# Side-chain changes in a nanobody directed at a Nocardia nova DUF397 protein

The nanobody covered a surface of the DUF397 domain-containing protein from Nocardia nova made up of exposed β-strands and their neighbouring loops, with nonpolar side chains lying beside a cluster of charged ones. All structures and outcomes described here came from computation, and none was checked in the laboratory.

Target sequence: MSDMQKVDVSVWFKSTFSDHGNACVEVRICDHEVLVRDSKYVGDVAAQPMIAVRASRWHEFLETVAGRGAGGKDGLPLIDYRNDGSVSLSAGTVTLTYTRPEWDAFRDGIEHNEFDSVPSAA

Starting nanobody (VHH) sequence: QVQLVESGGGLAKPGGSLRLSCVATGTTDPIIISGWYRQAPGKDRELVAEIFSSGRTNYADSVKGRFTISRDDAKNAVYLQMSDLKSEDTAVYYCNIFILHDDGGVYYVSAYWGQGTRVTVSS

A model of the two together, with the target as the first chain:
């Protein structure tokens, strides 16, 4: 399925530009938050790190990832483009680190509106 | 620290019922998602049902119409009522919760899992 199911999406999904079975940015849409994790995580599932972005700030976050945002806004995860080509996403004590191909697939999904559907809080 | 206490598993006959319970202690932070996963021998862990703080629910196709998830916010508890049990429901069932942390307006999530409760459906 190339399009995200808007109303009933409660599972982890990734960009259609991501390689199957490989590491990728995974997203889960909740009532008031959108969760972000790294599918290549290996370890205790109880300890898997996750970042949350308020649903009301999700579009702004996606614009920042796409390179169109103002950057430096309070309340959004920090994006660090590292010298080795990887990208780190940080919030509080959590840091998720992606390879450039993983990040580029995420950006391609954003450019194709794959992550835009965020339900309103009830 | 956060602890999950699961109960309600056991042996059932086909067509029977069981009710799983999971109570979270050791947190005052909001639980934004509660759910049940299951793992049969030789298979991957799969989502069975989940419930959001809003009351919105999601179910695996294989259990729709037979299982009902509910939550009790006063007890920090989540329940799975399983009806019309089938042999294919045999698995270890795991409670799962997501706790939202707010650090100066920047958010992250911790996931917690129960130790598992065994459900066996056989004649």
């Amino acid at each position: 399925m190339s399009d995200m199911q808007k109303v009933d999406v409660s599972v982890w999904f990734k960009s259609t530009f991501s390689d199957h079975g490989n590491a990728c940015v995974e997203v889960r849409i909740c009532d008031h938050e959108v969760l972000v994790r790294d599918s290549k995580y290996v370890g205790d599932v109880a300890a898997q790190p996750m970042i949350a972005v308020r649903a009301s700030r999700w579009h702004e976050f996606l614009e920042t990832v796409a390179g169109r945002g103002a950057g430096g806004k309070d309340g959004l995860p920090l994006i660090d483009y590292r010298n080795d080509g990887s990208v780190s996403l940080s919030a509080g004590t959590v840091t998720l680190t992606y390879t450039r191909p993983e990040w580029d697939a995420f950006r391609d999904g954003i450019e194709h509106n794959e992550f835009d559907s965020v339900p309103s809080a009830a | 620290q956060v602890q999950l206490v699961e109960s309600g598993g056991g042996l059932a006959k086909p067509g029977g019922s069981l009710r799983l319970s999971c109570v979270a202690t050791g947190t005052t932070d909001p639980i934004i998602i509660s759910g049940w996963y299951r793992q049969a021998p030789g298979k991957d862990r799969e989502l069975v049902a989940e419930i959001f703080s809003s009351g919105r629910t999601n179910y695996a196709d294989s259990v729709k119409g037979r299982f009902t998830i509910s939550r009790d916010d006063a007890k920090n508890a989540v329940y799975l009522q399983m009806s019309d049990l089938k042999s294919e429901d045999t698995a270890v069932y795991y409670c799962n919760i997501f706790i939202l942390h707010d650090d100066g307006g920047v958010y992250y999530v911790s996931a917690y899992w129960g130790q598992g409760t065994r459900v066996t459906v056989s004649s």

Residues are numbered sequentially along each chain, not by an antibody scheme. In the starting model, the binder's CDR3 loop ran alongside a target strand, forming backbone hydrogen bonds with target Met50 and Ala52. CDR1 and CDR2 faced the target's Arg28 to Glu33 segment, where binder Glu50 and Arg56 formed salt bridges with target Arg28 and Asp31, respectively. Every swap was made in the binder, and each mutant was built on and compared with the baseline, meaning the best design up to that point.

Mutant 1. Ser54→Thr in CDR2, together with Ala111→Ser in CDR3, ranked better than the starting design. Ser54 had hydrogen-bonded to and rested against the target's loop residue Asp31. Threonine, which keeps the hydroxyl and adds a methyl group, preserved both interactions and also reached target His32. Position 111 stayed peripheral, grazing target Val45 and Ala46 as alanine and target Ala46 and Met50 as serine. The wider loop contact may explain the predicted gain, but the swaps were not separated. Both entered the baseline.

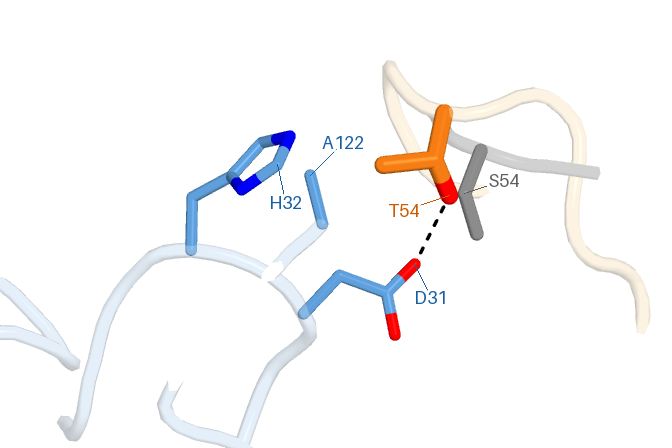
Ser54→Thr near target Asp31 and His32, with the old side chain in gray, the new one in orange and target residues in blue. Here and below, any dashes link polar atoms that lie close in one sampled model; a bond that most other predictions lack is treated as absent in the text.

Mutant 2. Phe98→Val and Val109→Tyr, both in CDR3, produced a large predicted loss. In the baseline, Phe98 lay against the nonpolar target residues Leu35 and Met50, while Val109 touched Met50 and hydrogen-bonded to its backbone. The mutant could not be placed reliably on the target, so its contacts were unknown. Valine may have left a gap where the phenyl ring had been, or tyrosine may have crowded the paired strands. The baseline was retained.

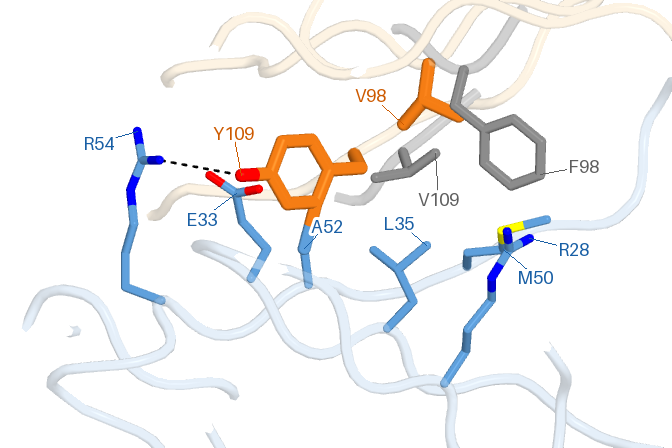
Val109→Tyr and Phe98→Val, with target residues including Leu35, Met50 and Ala52.

Mutant 3. Thr54→His in CDR2, with Tyr107→Met and Val109→Tyr in CDR3, ranked far worse. Again, no dependable binding geometry emerged. The swaps removed the hydroxyl of Thr54 beside target Asp31, replaced the Tyr107 ring that had covered target Ala52 and Arg54 and hydrogen-bonded to the latter, and added bulk next to target Met50. Tyr109 was shared with mutant 2, which made it a suspect, although it was never tried alone. None of the swaps was kept.

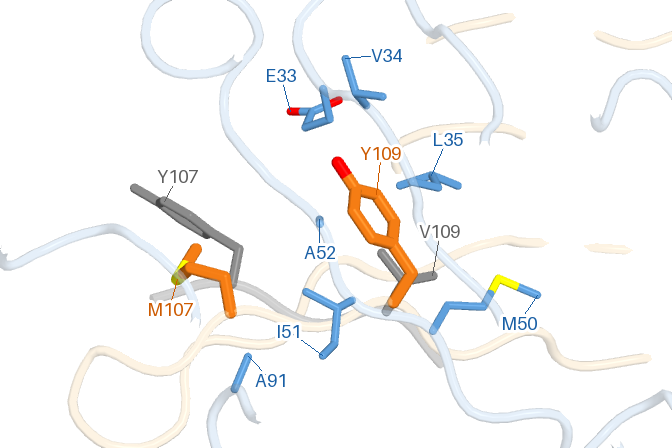
Val109→Tyr and Tyr107→Met overlaid on the baseline pose, with target residues including Leu35, Met50, Ile51 and Ala52.

Mutant 4. Ser110→Thr in CDR3 was predicted to be harmless, leaving the ranking about the same. Neither residue made a persistent contact with the target, so the added methyl group apparently had nothing to rest on. The baseline kept serine.

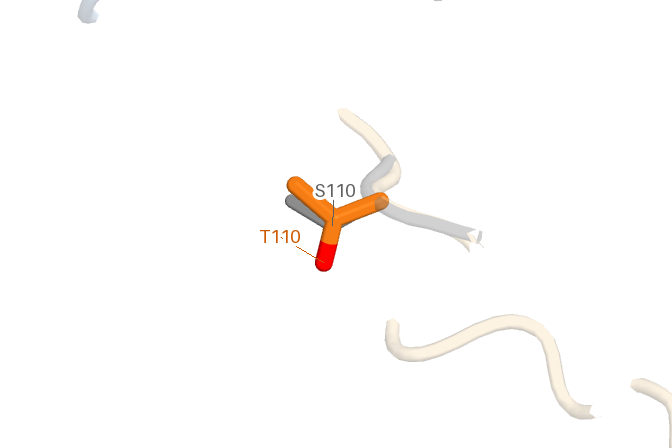
Ser110→Thr, with no target residue close enough to be drawn.

Mutant 5. The predicted effect of Asp103→Lys, Tyr108→Leu and Ser111→Leu, all in CDR3, was negative. Asp103 had sat against the target's loop residue Gly92, whereas lysine found no stable partner. Tyr108 had spanned target Ala91, Gly92 and Val94, and leucine retained only Ala91 and Val94. Leu111 made firmer contact with target Met50 than serine had. Losing contact with Gly92 and reversing the charge at 103 were both plausible causes, and the set was discarded.

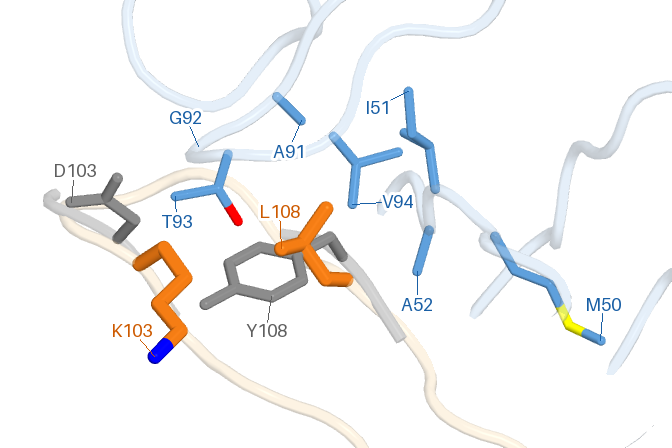
Tyr108→Leu and Asp103→Lys, with target residues including Ala91, Gly92, Thr93 and Val94.

Mutant 6. Arg56→Lys in CDR2 and Phe98→Trp in CDR3 were together predicted to be severely damaging. The mutant's position on the target was too uncertain for contacts to be assigned. Lysine kept the positive charge, but lacked the flat guanidinium group with which Arg56 had formed its salt bridge to target Asp31. The larger indole of tryptophan may not have fitted where Phe98 met target Leu35 and Met50. Either could have been responsible, and the baseline stood.

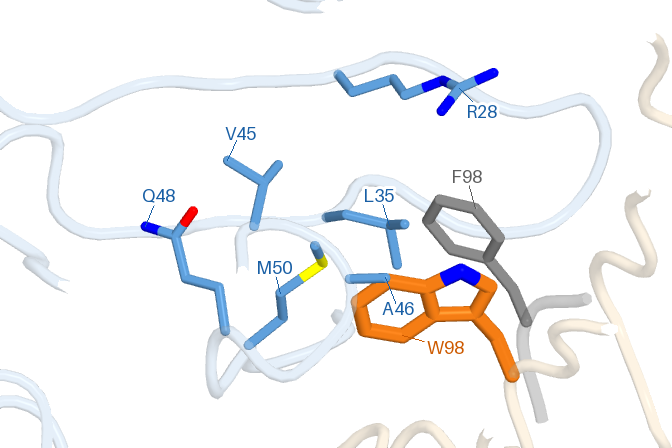
Phe98→Trp, with target residues including Arg28, Leu35, Gln48 and Met50.

Mutant 7. Asp103→Leu, made alone in CDR3, ranked worse. Aspartate had lain against target Gly92, which leucine only brushed. Glycine offers no side chain for a bulky hydrophobic group to bury itself against, so a short polar residue probably suited this spot better. That reading also fitted the lysine in mutant 5. Asp103 was retained.

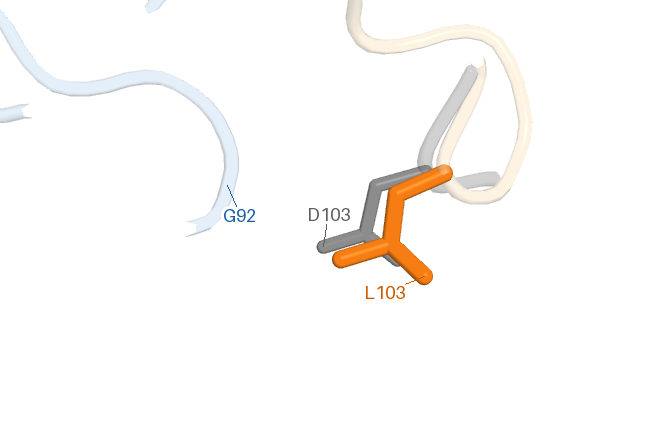
Asp103→Leu beside target Gly92.

Mutant 8. Val109→Ala in CDR3 was predicted to be advantageous. Alanine preserved both the backbone hydrogen bond and the packing with target Met50, and the new interactions appeared elsewhere. Binder Phe98 reached target Trp12, the binder's framework residue Arg45 met target Val7, and binder Ser111 formed a backbone hydrogen bond with target Gln48, extending the strand pairing. The smaller side chain probably let the two proteins settle closer together, an interpretation consistent with the large losses of both Tyr109 mutants. Ala109 joined the baseline.

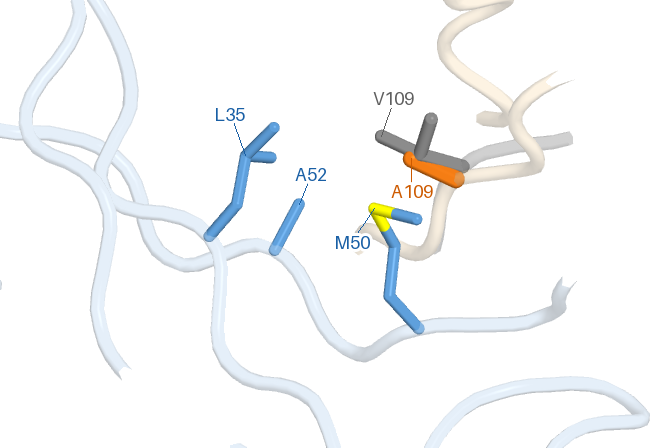
Val109→Ala with target Leu35, Met50 and Ala52.

Mutant 9. Leu100→Met in CDR3 gave a predicted loss. Leucine had rested on the target's strand residue Glu33, and methionine kept that contact while extending to target Ala52 and Arg54. The contacts did not explain the result, although fixing a more flexible side chain in place may have carried a cost. Leu100 stayed.

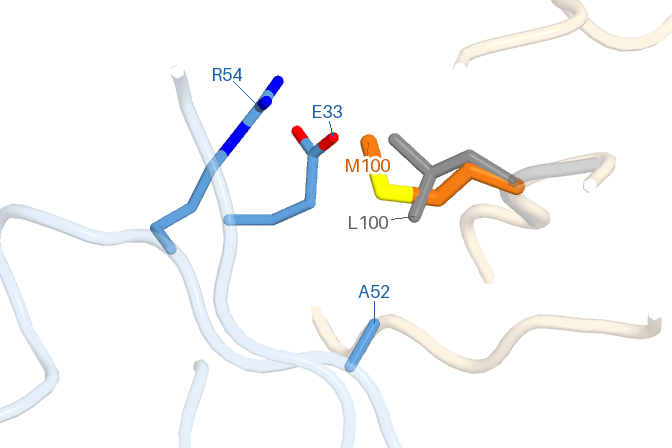
Leu100→Met with target Glu33, Ala52 and Arg54.

Mutant 10. Asn58→Ile in CDR2, with Tyr107→Phe and Tyr108→Phe in CDR3, ranked about level with the baseline. Position 58 had no lasting target contact as either residue. Phe107 still covered target Ala52 and Arg54 and kept the backbone hydrogen bond to Ala52, while Phe108 still lay over target Ala91, Gly92 and Val94. The rings thus appeared to supply these contacts without their hydroxyls. The swaps were not adopted.

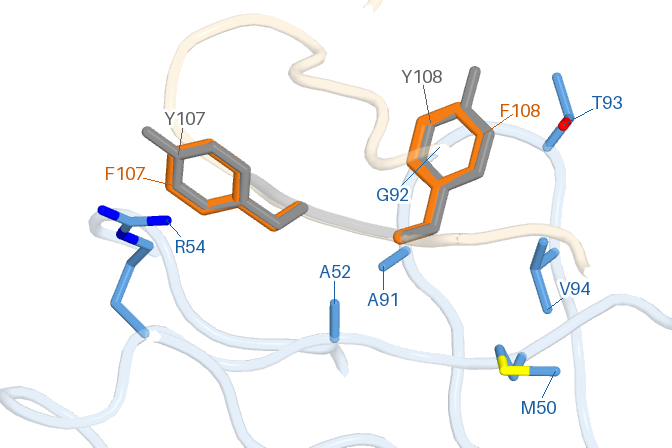
Tyr108→Phe and Tyr107→Phe, with target residues including Ala52, Arg54, Ala91, Gly92 and Val94.

Mutant 11. On its own, Tyr108→Phe in CDR3 was predicted to be tolerated, with no clear change in rank. Both rings covered target Ala91, Gly92 and Val94, a largely nonpolar patch where a hydroxyl seemed to add little. The baseline was unchanged.

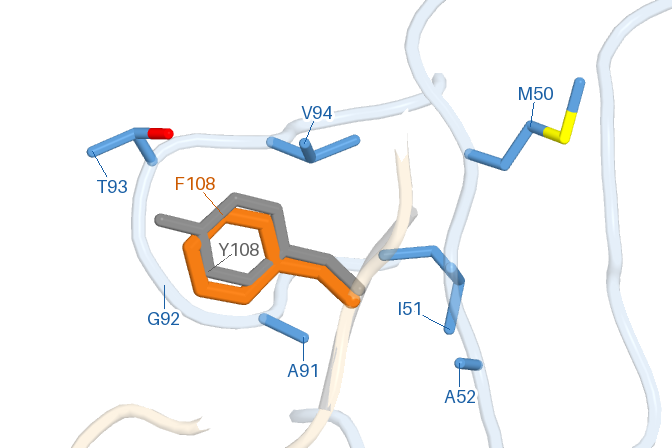
Tyr108→Phe, with target residues including Ala91, Gly92, Thr93 and Val94.

Mutant 12. The predicted effect of Tyr107→Phe alone, also in CDR3, was neutral. Packing against target Ala52 and Arg54 persisted, as did the backbone hydrogen bond to Ala52. The hydrogen bond from tyrosine to target Arg54, seen in an earlier baseline, was already absent from this one, so the hydroxyl probably had little to contribute. Tyrosine remained in place.

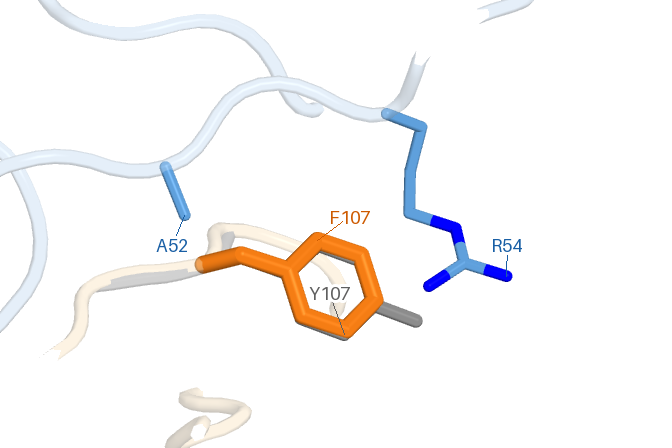
Tyr107→Phe with target Ala52 and Arg54.

Mutant 13. Asn58→Ile in CDR2, with Tyr108→Phe and Ser110→Thr in CDR3, was predicted to be helpful. Ile58 made no consistent target contact, and Phe108 reproduced the contacts of tyrosine. Ser110 had by now been skimming target Gln48, Pro49 and Met50, whereas threonine settled against target Ala47. A contact between binder Arg45 and target Met4 was lost. Thr110 had made no difference in mutant 4, but may have found a partner once Ala109 had extended the strand pairing. It was not isolated on this baseline, so the gain belonged to the combination, and all three swaps were carried forward.

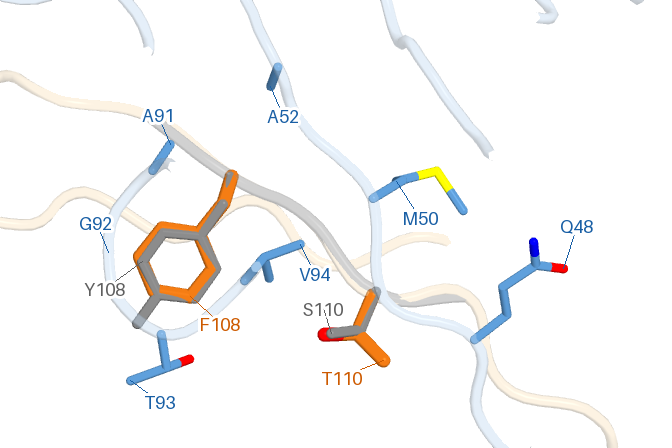
Tyr108→Phe and Ser110→Thr, with target residues including Gln48, Met50, Ala91, Gly92 and Val94.

Mutant 14. Phe98→Tyr, Phe108→Tyr and Ser111→Pro, all in CDR3, were predicted to be harmful as a set. Tyr98 held target Leu35 and Met50 but lost Trp12, and Tyr108 lost target Ala91. Pro111 touched target Ala47, Gln48 and Met50, but the backbone hydrogen bond to Gln48 disappeared, as might be expected of a residue with no amide hydrogen. Binder Ala109 stopped packing against target Met50, and binder Thr110 and Tyr112 left target Ala47. Added contacts from binder Arg56 to target Asp31 and binder Asp103 to target Gly92 evidently did not compensate. Since the two rings at 108 had ranked alike in mutant 11, Pro111 and Tyr98 were the likelier causes. The baseline was kept.

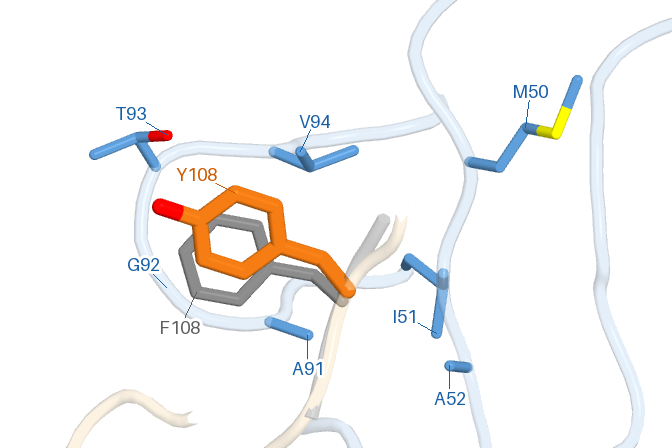
Phe108→Tyr, with target residues including Ala91, Gly92, Thr93 and Val94.

Mutant 15. Ile32→Lys and Ile33→Val in CDR1, with Phe98→Ile in CDR3, ranked worse. Lys32 replaced simple packing on target Glu33 with a salt bridge and also touched target Cys30, while Val33 kept isoleucine's contact with Cys30. Ile98 retained target Leu35 but lost Trp12 and Met50. Packing on target Met50 also passed from binder Ala109 to binder Ser111. The thinner hydrophobic contact at 98 may have outweighed the new salt bridge, though no swap was tried separately. None was adopted.

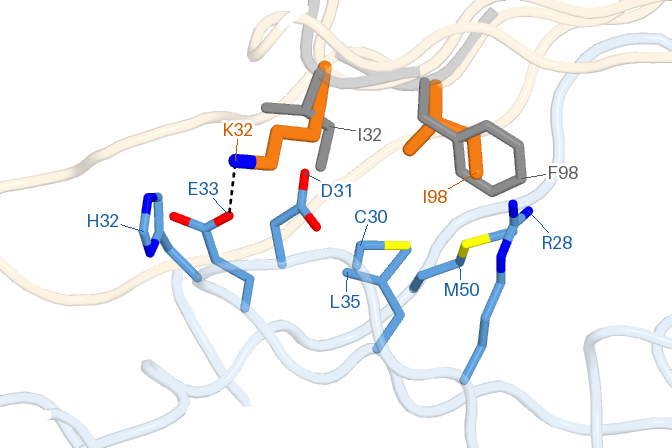
Phe98→Ile and Ile32→Lys, with target residues including Cys30, Glu33, Leu35 and Met50.

The best design overall was mutant 13, which carried Ser54→Thr, Asn58→Ile, Tyr108→Phe, Val109→Ala, Ser110→Thr and Ala111→Ser. It ranked far better than the starting nanobody, and its interface was modelled with confidence.

Final nanobody sequence: QVQLVESGGGLAKPGGSLRLSCVATGTTDPIIISGWYRQAPGKDRELVAEIFSTGRTIYADSVKGRFTISRDDAKNAVYLQMSDLKSEDTAVYYCNIFILHDDGGVYFATSYWGQGTRVTVSS

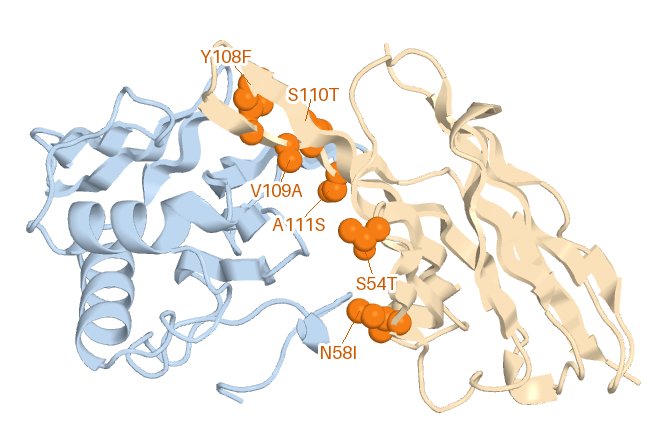
The final complex, with the target in pale blue, the binder in pale orange and side chains that differ from the start as orange spheres.

For this target, the predictions favored a CDR3 that paired closely with the exposed strand, through backbone hydrogen bonds from binder residues 107, 109, 111 and 113 to target Ala52, Met50, Gln48 and Ala46, respectively. Along this stretch they favored a small side chain at 109 and an aromatic ring, either tyrosine or phenylalanine, at 107 and 108. They also favored Phe98 against target Trp12, Leu35 and Met50, leucine over methionine at 100, and aspartate at 103. On the charged side, the favored design placed a small hydroxyl-bearing residue at 54 and arginine at 56 against target Asp31, with binder Glu50 opposite target Arg28. In its framework, Tyr37 and Arg45 rested on target Val7, and Asp44 paired with target Lys6.

The predictions argued against leucine at 103 and, less directly because these were tried only in combination, against lysine at 103, tyrosine at 109, proline at 111 and replacement of Phe98. Overall, they favored a close fit along the strand over additional side-chain bulk.